# Nanobody design against immunity protein 35

The target is immunity protein 35 of a polymorphic toxin system from Actinomycetes.

Target sequence: MSGASPSPAQQRLIDVGVAYWRRMVSEEAPLGVELLPDDDAVVVSHAVRGGGRIYVAADESVLFAGSGAPPHEAIEVFRSGRRTPPEQFRPRDGRR

Starting nanobody, numbered sequentially along the chain: EVQLVESGGGLVQAGGSLRLSCVASGITIGDHVIAWYRQPPGNERDWVATILDSTTMYADSVKGRFTVSRDNAKNTLYLQMNSLEPEDTATYYCWDWDSLIWGQGTLVTVSS

The two are predicted to dock like this:
Amino acid sequence: MSGASPSPAQQRLIDVGVAYWRRMVSEEAPLGVELLPDDDAVVVSHAVRGGGRIYVAADESVLFAGSGAPPHEAIEVFRSGRRTPPEQFRPRDGRR
Amino acid sequence: EVQLVESGGGLVQAGGSLRLSCVASGITIGDHVIAWYRQPPGNERDWVATILDSTTMYADSVKGRFTVSRDNAKNTLYLQMNSLEPEDTATYYCWDWDSLIWGQGTLVTVSS
Repeated sequence: MSGASPSPAQQRLIDVGVAYWRRMVSEEAPLGVELLPDDDAVVVSHAVRGGGRIYVAADESVLFAGSGAPPHEAIEVFRSGRRTPPEQFRPRDGRR
Repeated sequence: EVQLVESGGGLVQAGGSLRLSCVASGITIGDHVIAWYRQPPGNERDWVATILDSTTMYADSVKGRFTVSRDNAKNTLYLQMNSLEPEDTATYYCWDWDSLIWGQGTLVTVSS
């Protein structure tokens, strides 16, 4: 079913999620990607303690779910339309 | 300003029951996605339960023992905790997904 190369629309959403992660973690930190085609969305994850998941919607808005929020809770919150304000994704070096 | 105030915590023996309350101000609780989390001593906060419109969700460790509910007239979220175990010892917090606000927490200690 899935697992193929992302479409251009999916790649755009992946790039959004990666950009949000790079505001918080180094360029060297490994990030995982999951496609959610049924939701027109993608998930970009940093699978470490203190990391989390960033759900990226088709309109490029995002929801951050910390590692304490399990995927089955986070997906339902995402589907309800809740989103994380962009200013919550703070740069590590203090740049604006 | 949004505030969430938890109460109802205390010391209870294993097998006992306790009902926690989370009173909201500055929001209408029925319009928000509110969750219960808990932080055991020396550990990270863990998800417990969420009420989302007509859906309730529970962590596996509390299914069948805990029930989340709300009373919109009192702007209050409840967590009914039955068959308590020592592993349920934690500070319990409300979390509002919409306003990104935590309550101050209420301590539950379950003794054997």

All structures and binding effects described here are computed predictions, not measurements.

## Position 100 in CDR3

The first step is L100Y, in the nanobody's CDR3 loop, where the leucine rests against P85 and Q88 of the target. Placed in the starting design, tyrosine is predicted to favor binding. It keeps the contact with Q88 and meets the target's F64 and T84 in place of P85. Its broad ring probably covers more of this partly polar patch than leucine can. L100Y enters the working design.

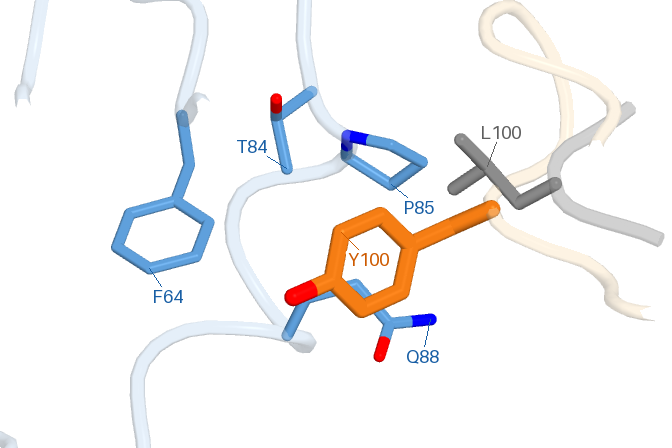
L100Y beside target residues F64, T84, P85 and Q88, with the old side chain in gray, the new one in orange and the target's residues in blue. These views use one predicted model apiece and draw its polar contacts as dashes; a bond that most other predictions lack is treated as absent in the text.

Next, Y100D puts aspartate in place of the ring that lies against the target's F64, T84 and Q88. The predicted interface is much poorer than that of the working design, and no reliable binding pose emerges. Aspartate offers little surface for packing, and its charge may be costly to shield from water here. Tyrosine stays.

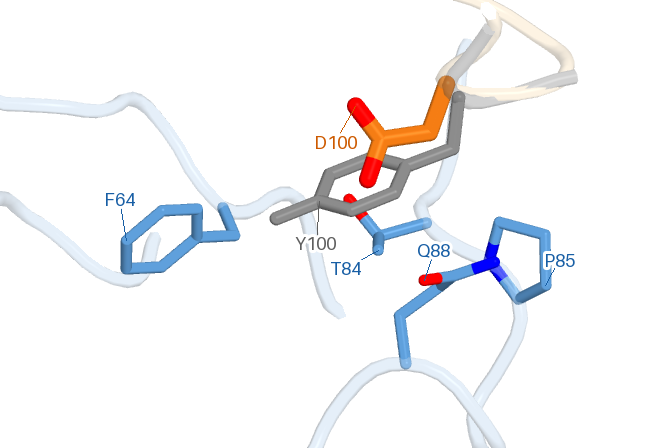
Y100D, laid onto the earlier design's pose, with target residues F64, T84, P85 and Q88.

## CDR2 and the helix bearing E73

The nanobody's T50, in CDR2, touches the target's E73 and forms a hydrogen bond with it. With T50V, predicted binding deteriorates sharply, and the model cannot place the nanobody with confidence. Valine has nearly the shape of threonine but carries a methyl group instead of the hydroxyl. The likely cost is the lost hydrogen bond, since a carboxylate enclosed in an interface needs polar partners to replace water. T50 is retained.

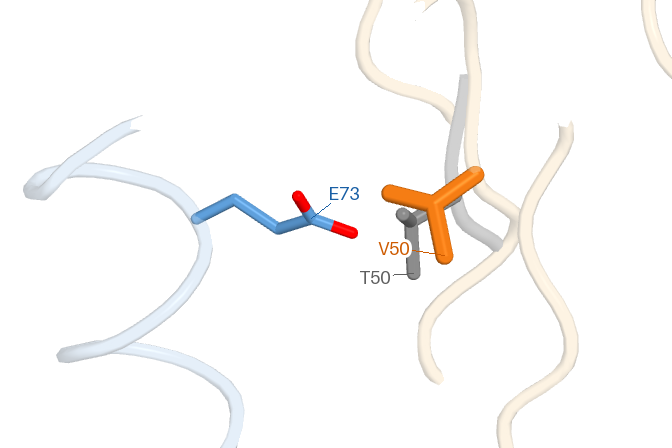
T50V with the target's E73.

M57Y alters another CDR2 residue, a methionine lying across E73 and E76 of the target helix. This change appears highly unfavorable to predicted binding and yields no dependable pose. A flexible methionine can mold itself to the two glutamates, whereas a wide, rigid ring may not fit. The working design keeps M57.

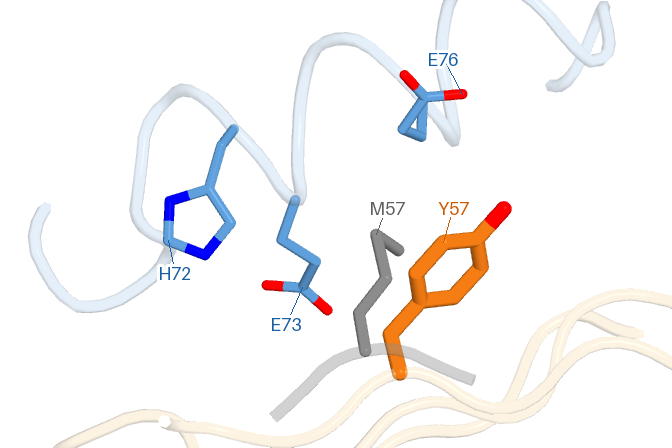
M57Y with target residues H72, E73 and E76.

## In and around CDR1

V33A trims a CDR1 side chain that leans on the target's R82. The modelled interface is about as good as that of the working design. Alanine still reaches R82, although a hydrogen bond elsewhere, between the nanobody's E44 and the target's S67, disappears. Valine's two extra carbons seem to contribute little, but with nothing gained the change is not adopted.

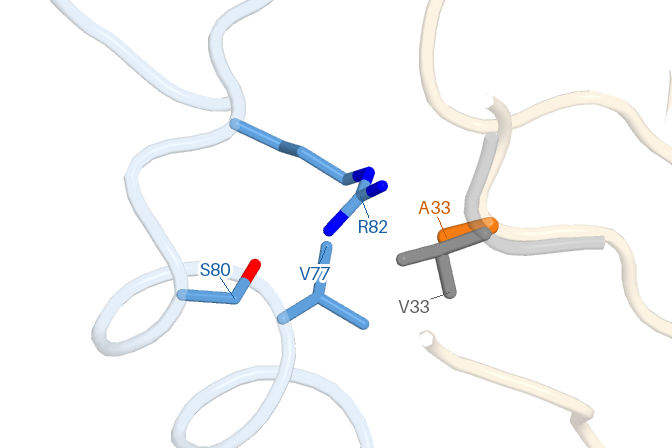
V33A with target residues V77, S80 and R82.

The following step, I34L, exchanges a neighboring isoleucine that has no steady contact with the target. Relative to the working design, predicted binding improves. Leucine makes no steady contact either, but the nanobody's Y100 gains a hydrogen bond to the backbone of the target's F64. Repacking within the nanobody might adjust how CDR3 sits, though the contacts do not establish a mechanism. I34L is carried forward alongside L100Y.

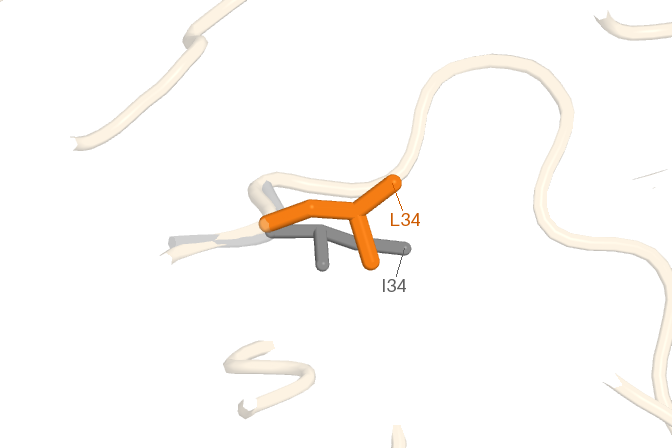
I34L, with no target residue close enough to be drawn.

## CDR3 and the target's strand

The nanobody's Y100 now bonds to the backbone of the target's F64 and lies against T84, P85 and Q88. Y100T, placed in this working design, is predicted to be unfavorable to binding. Threonine forms a hydrogen bond with Q88 but gives up the other contacts. Its hydroxyl sits much closer to the main chain than tyrosine's and probably cannot reach F64. Tyrosine is kept.

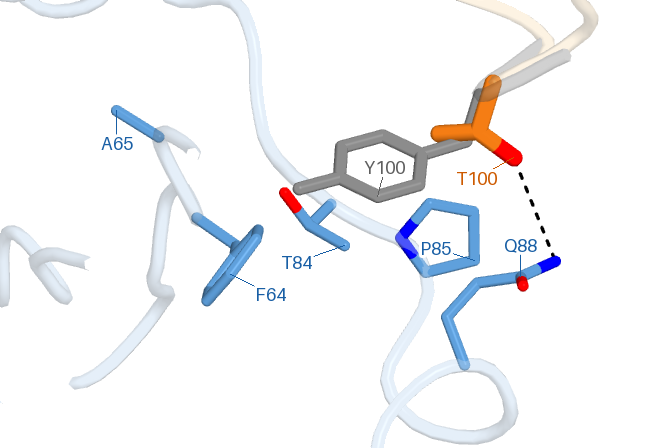
Y100T with target residues F64, A65, T84, P85 and Q88.

W97S replaces a CDR3 tryptophan that touches the target's L63, A65, A69, E73 and V77 and also donates a hydrogen bond to E73. The interface is expected to be far weaker than the working design's, and no convincing pose is found. Tryptophan combines a large nonpolar face with an NH donor, which suits a hydrophobic patch bordered by a glutamate. Serine is presumably too small to span the strand and helix residues that form it. W97 remains.

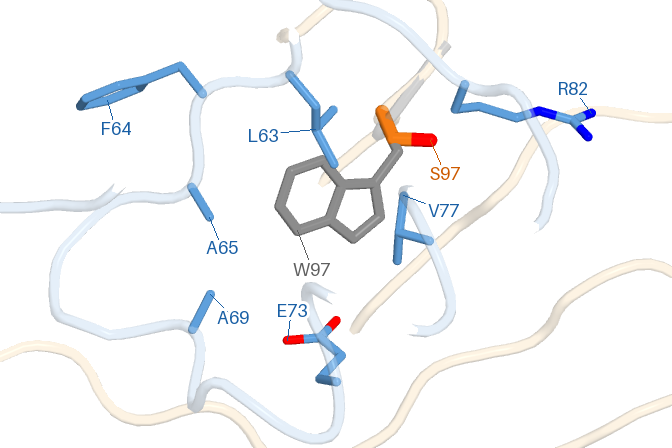
W97S, laid onto the earlier design's pose, with target residues L63, F64, A65, A69, E73, V77 and R82.

## Around the target's R82 and E73

The nanobody's H32, in CDR1, only grazes the target's R82. With H32R, predicted binding falls steeply. The new arginine finds no lasting partner on the target, and a backbone hydrogen bond between the nanobody's W47 and the target's G68 is lost. Repulsion from R82 or a distorted CDR1 could be responsible, but the contacts leave the size of the loss unexplained. The change is discarded.

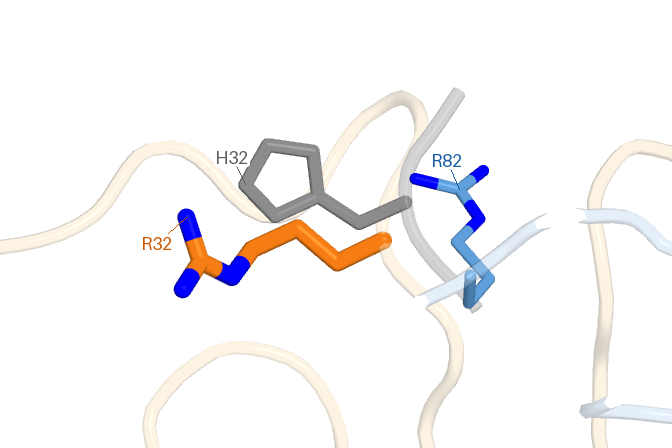
H32R with the target's R82.

T50Y returns to the CDR2 threonine that touches and hydrogen-bonds to the target's E73. In the working design, this change is computed to be strongly unfavorable, leaving no trustworthy pose. Tyrosine has a hydroxyl too, but holds it at the far end of a bulky ring. Taken with T50V, the result suggests that this position needs both a donor and a compact shape, so threonine stays.

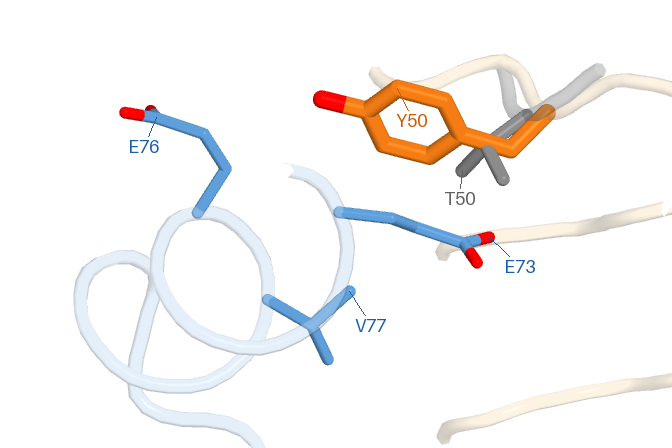
T50Y with target residues E73, E76 and V77.

D98Y changes the CDR3 aspartate that lies against the target's R82 and forms a salt bridge with it. The predicted interface falls far below that of the working design, with the nanobody's placement uncertain. An aromatic ring can stack on arginine, but it cannot supply an opposite charge. Loss of the ion pair, added bulk or both may account for the result. D98 is retained.

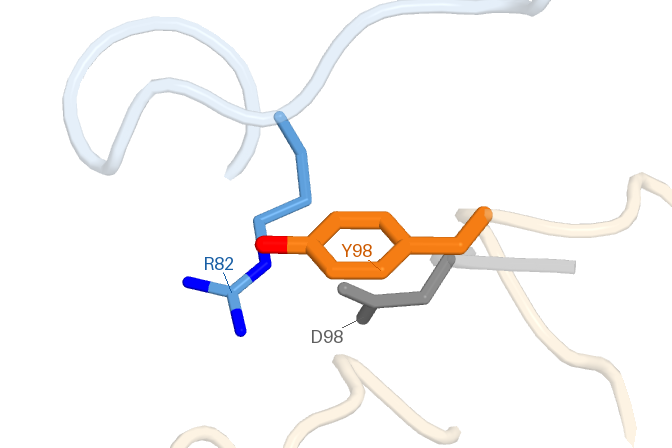
D98Y, laid onto the earlier design's pose, with the target's R82.

## Along the CDR3 loop

Y100G removes the side chain that bonds to the target's F64 backbone and covers T84, P85 and Q88. Relative to the working design, modelled binding deteriorates. Glycine merely brushes Q88. Elsewhere, the nanobody's V33 and L52 gain contact with the target's V77, and W97 with the target's A74. These gains suggest a small shift in pose that does not make up for the missing ring, and the change is set aside.

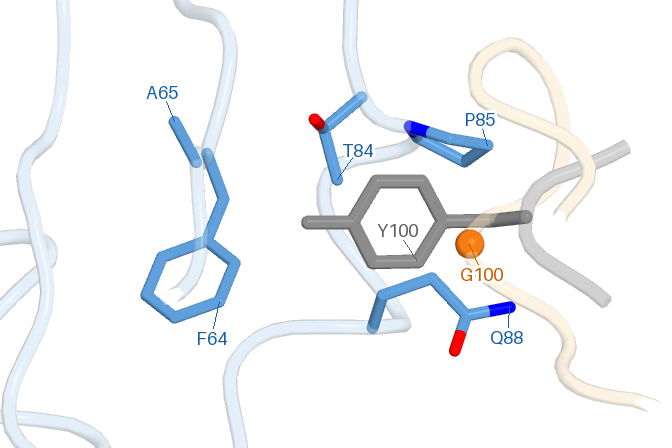
Y100G with target residues F64, A65, T84, P85 and Q88.

W97D substitutes aspartate for the tryptophan that bonds to the target's E73 and covers L63, A65, A69 and V77. The change is predicted to be very unfavorable to binding, and the complex has no well-supported pose. Like serine, aspartate probably leaves the hydrophobic patch unfilled, and it also brings a negative charge toward E73. Tryptophan stays.

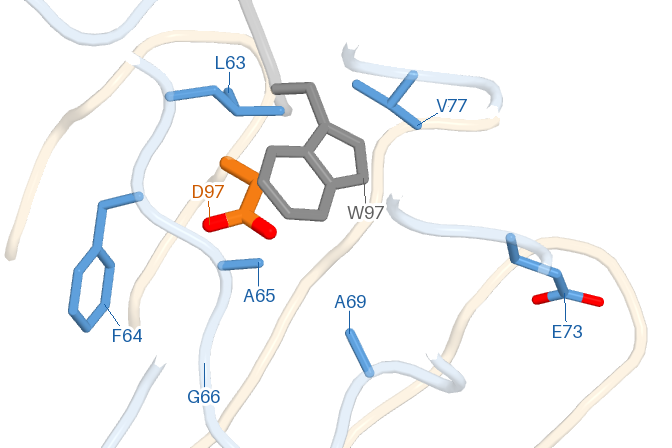
W97D with target residues L63, F64, A65, G66, A69, E73 and V77.

S99T adds a methyl group to a CDR3 serine that has no steady contact with the target. The predicted interface is better than that of the working design. Threonine only skims the target's P85 and Q88, but the adjacent Y100 gains a hydrogen bond to the target's T84. A side chain branched close to the backbone restricts its motion, so threonine may steady the loop and help position the tyrosine. S99T joins L100Y and I34L.

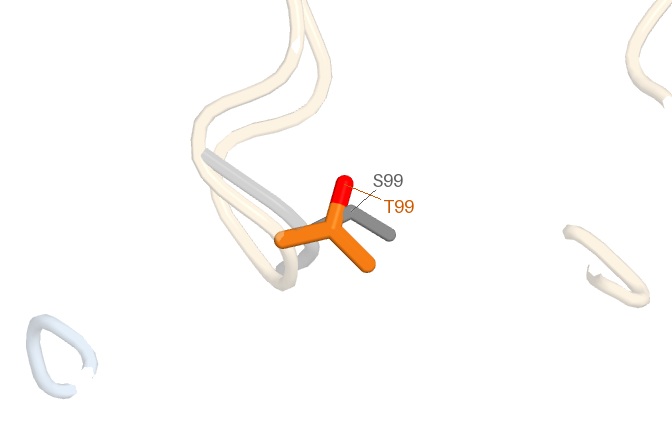
S99T, with no target residue close enough to be drawn.

The nanobody's Y100 now touches the target's F64, T84, P85 and Q88, with hydrogen bonds to the F64 backbone and to T84. With Y100N, predicted binding deteriorates greatly, and no credible pose results. Asparagine is uncharged, so charge is probably not the whole reason aspartate fares poorly here. Both lack the ring's reach, yet glycine retains a pose in an earlier design, hinting that these short polar groups carry a cost of their own. Y100 is kept.

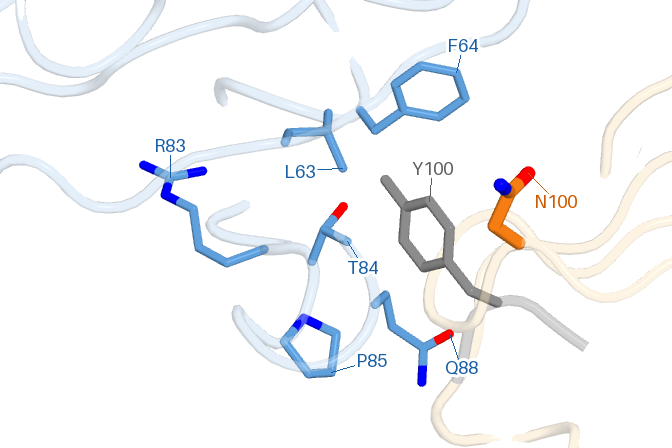
Y100N with target residues L63, F64, R83, T84, P85 and Q88.

Y100T is then tried in the design containing S99T, replacing the same tyrosine with its bonds to the target's F64 and T84. Here it is predicted to be highly unfavorable to binding. Threonine makes only glancing contact with T84, P85 and Q88 and forms no hydrogen bond to Q88. The loss is larger than before, perhaps because the better-anchored tyrosine now contributes more. The working design is unchanged.

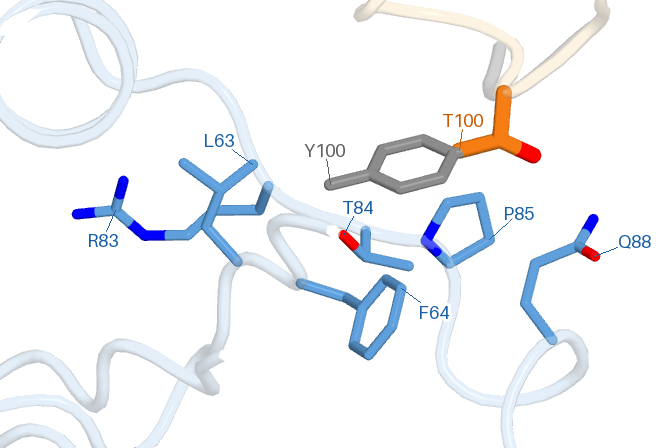
Y100T with target residues L63, F64, R83, T84, P85 and Q88.

## What the target wants from a binder

The best design carries I34L, S99T and L100Y. It is predicted to bind far better than the starting nanobody, and its interface is modelled with confidence.

Final sequence: EVQLVESGGGLVQAGGSLRLSCVASGITIGDHVLAWYRQPPGNERDWVATILDSTTMYADSVKGRFTVSRDNAKNTLYLQMNSLEPEDTATYYCWDWDTYIWGQGTLVTVSS

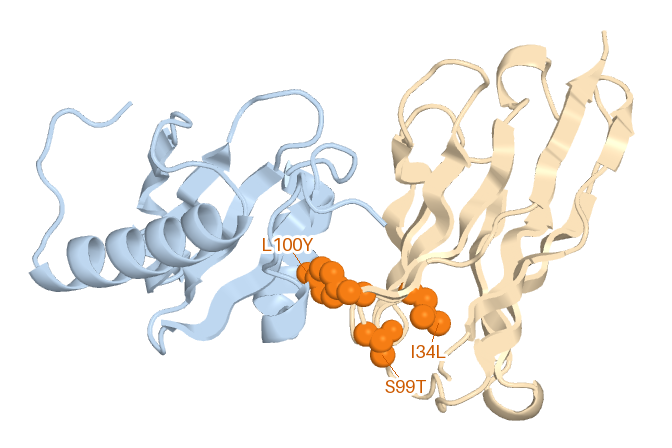
The whole final complex, with the target in pale blue, the nanobody in pale orange and the side chains that differ from the start as orange spheres.

The predictions favor surrounding the target's E73 with hydrogen-bond donors, supplied by the nanobody's Y37, W47, T50 and W97. Position 50 does best with a compact, hydroxyl-bearing side chain, and position 57 with flexible methionine rather than tyrosine. Position 97 calls for a large aromatic face over the target's L63, A65, A69 and V77. The framework residues Y37 and W47 are untested, as is E44, which pairs with the target's R49 in the final model.

At the target's R82, the models favor an acidic partner at nanobody position 98, while position 33 accepts either valine or alanine. At position 100 they prefer tyrosine, which both covers the surface from F64 to Q88 and hydrogen-bonds to it. Leucine at 34 and threonine at 99 appear to support that tyrosine indirectly.

The predictions argue against small or short polar side chains at 97 and 100, valine at 50, tyrosine at 50, 57 or 98, and arginine at 32.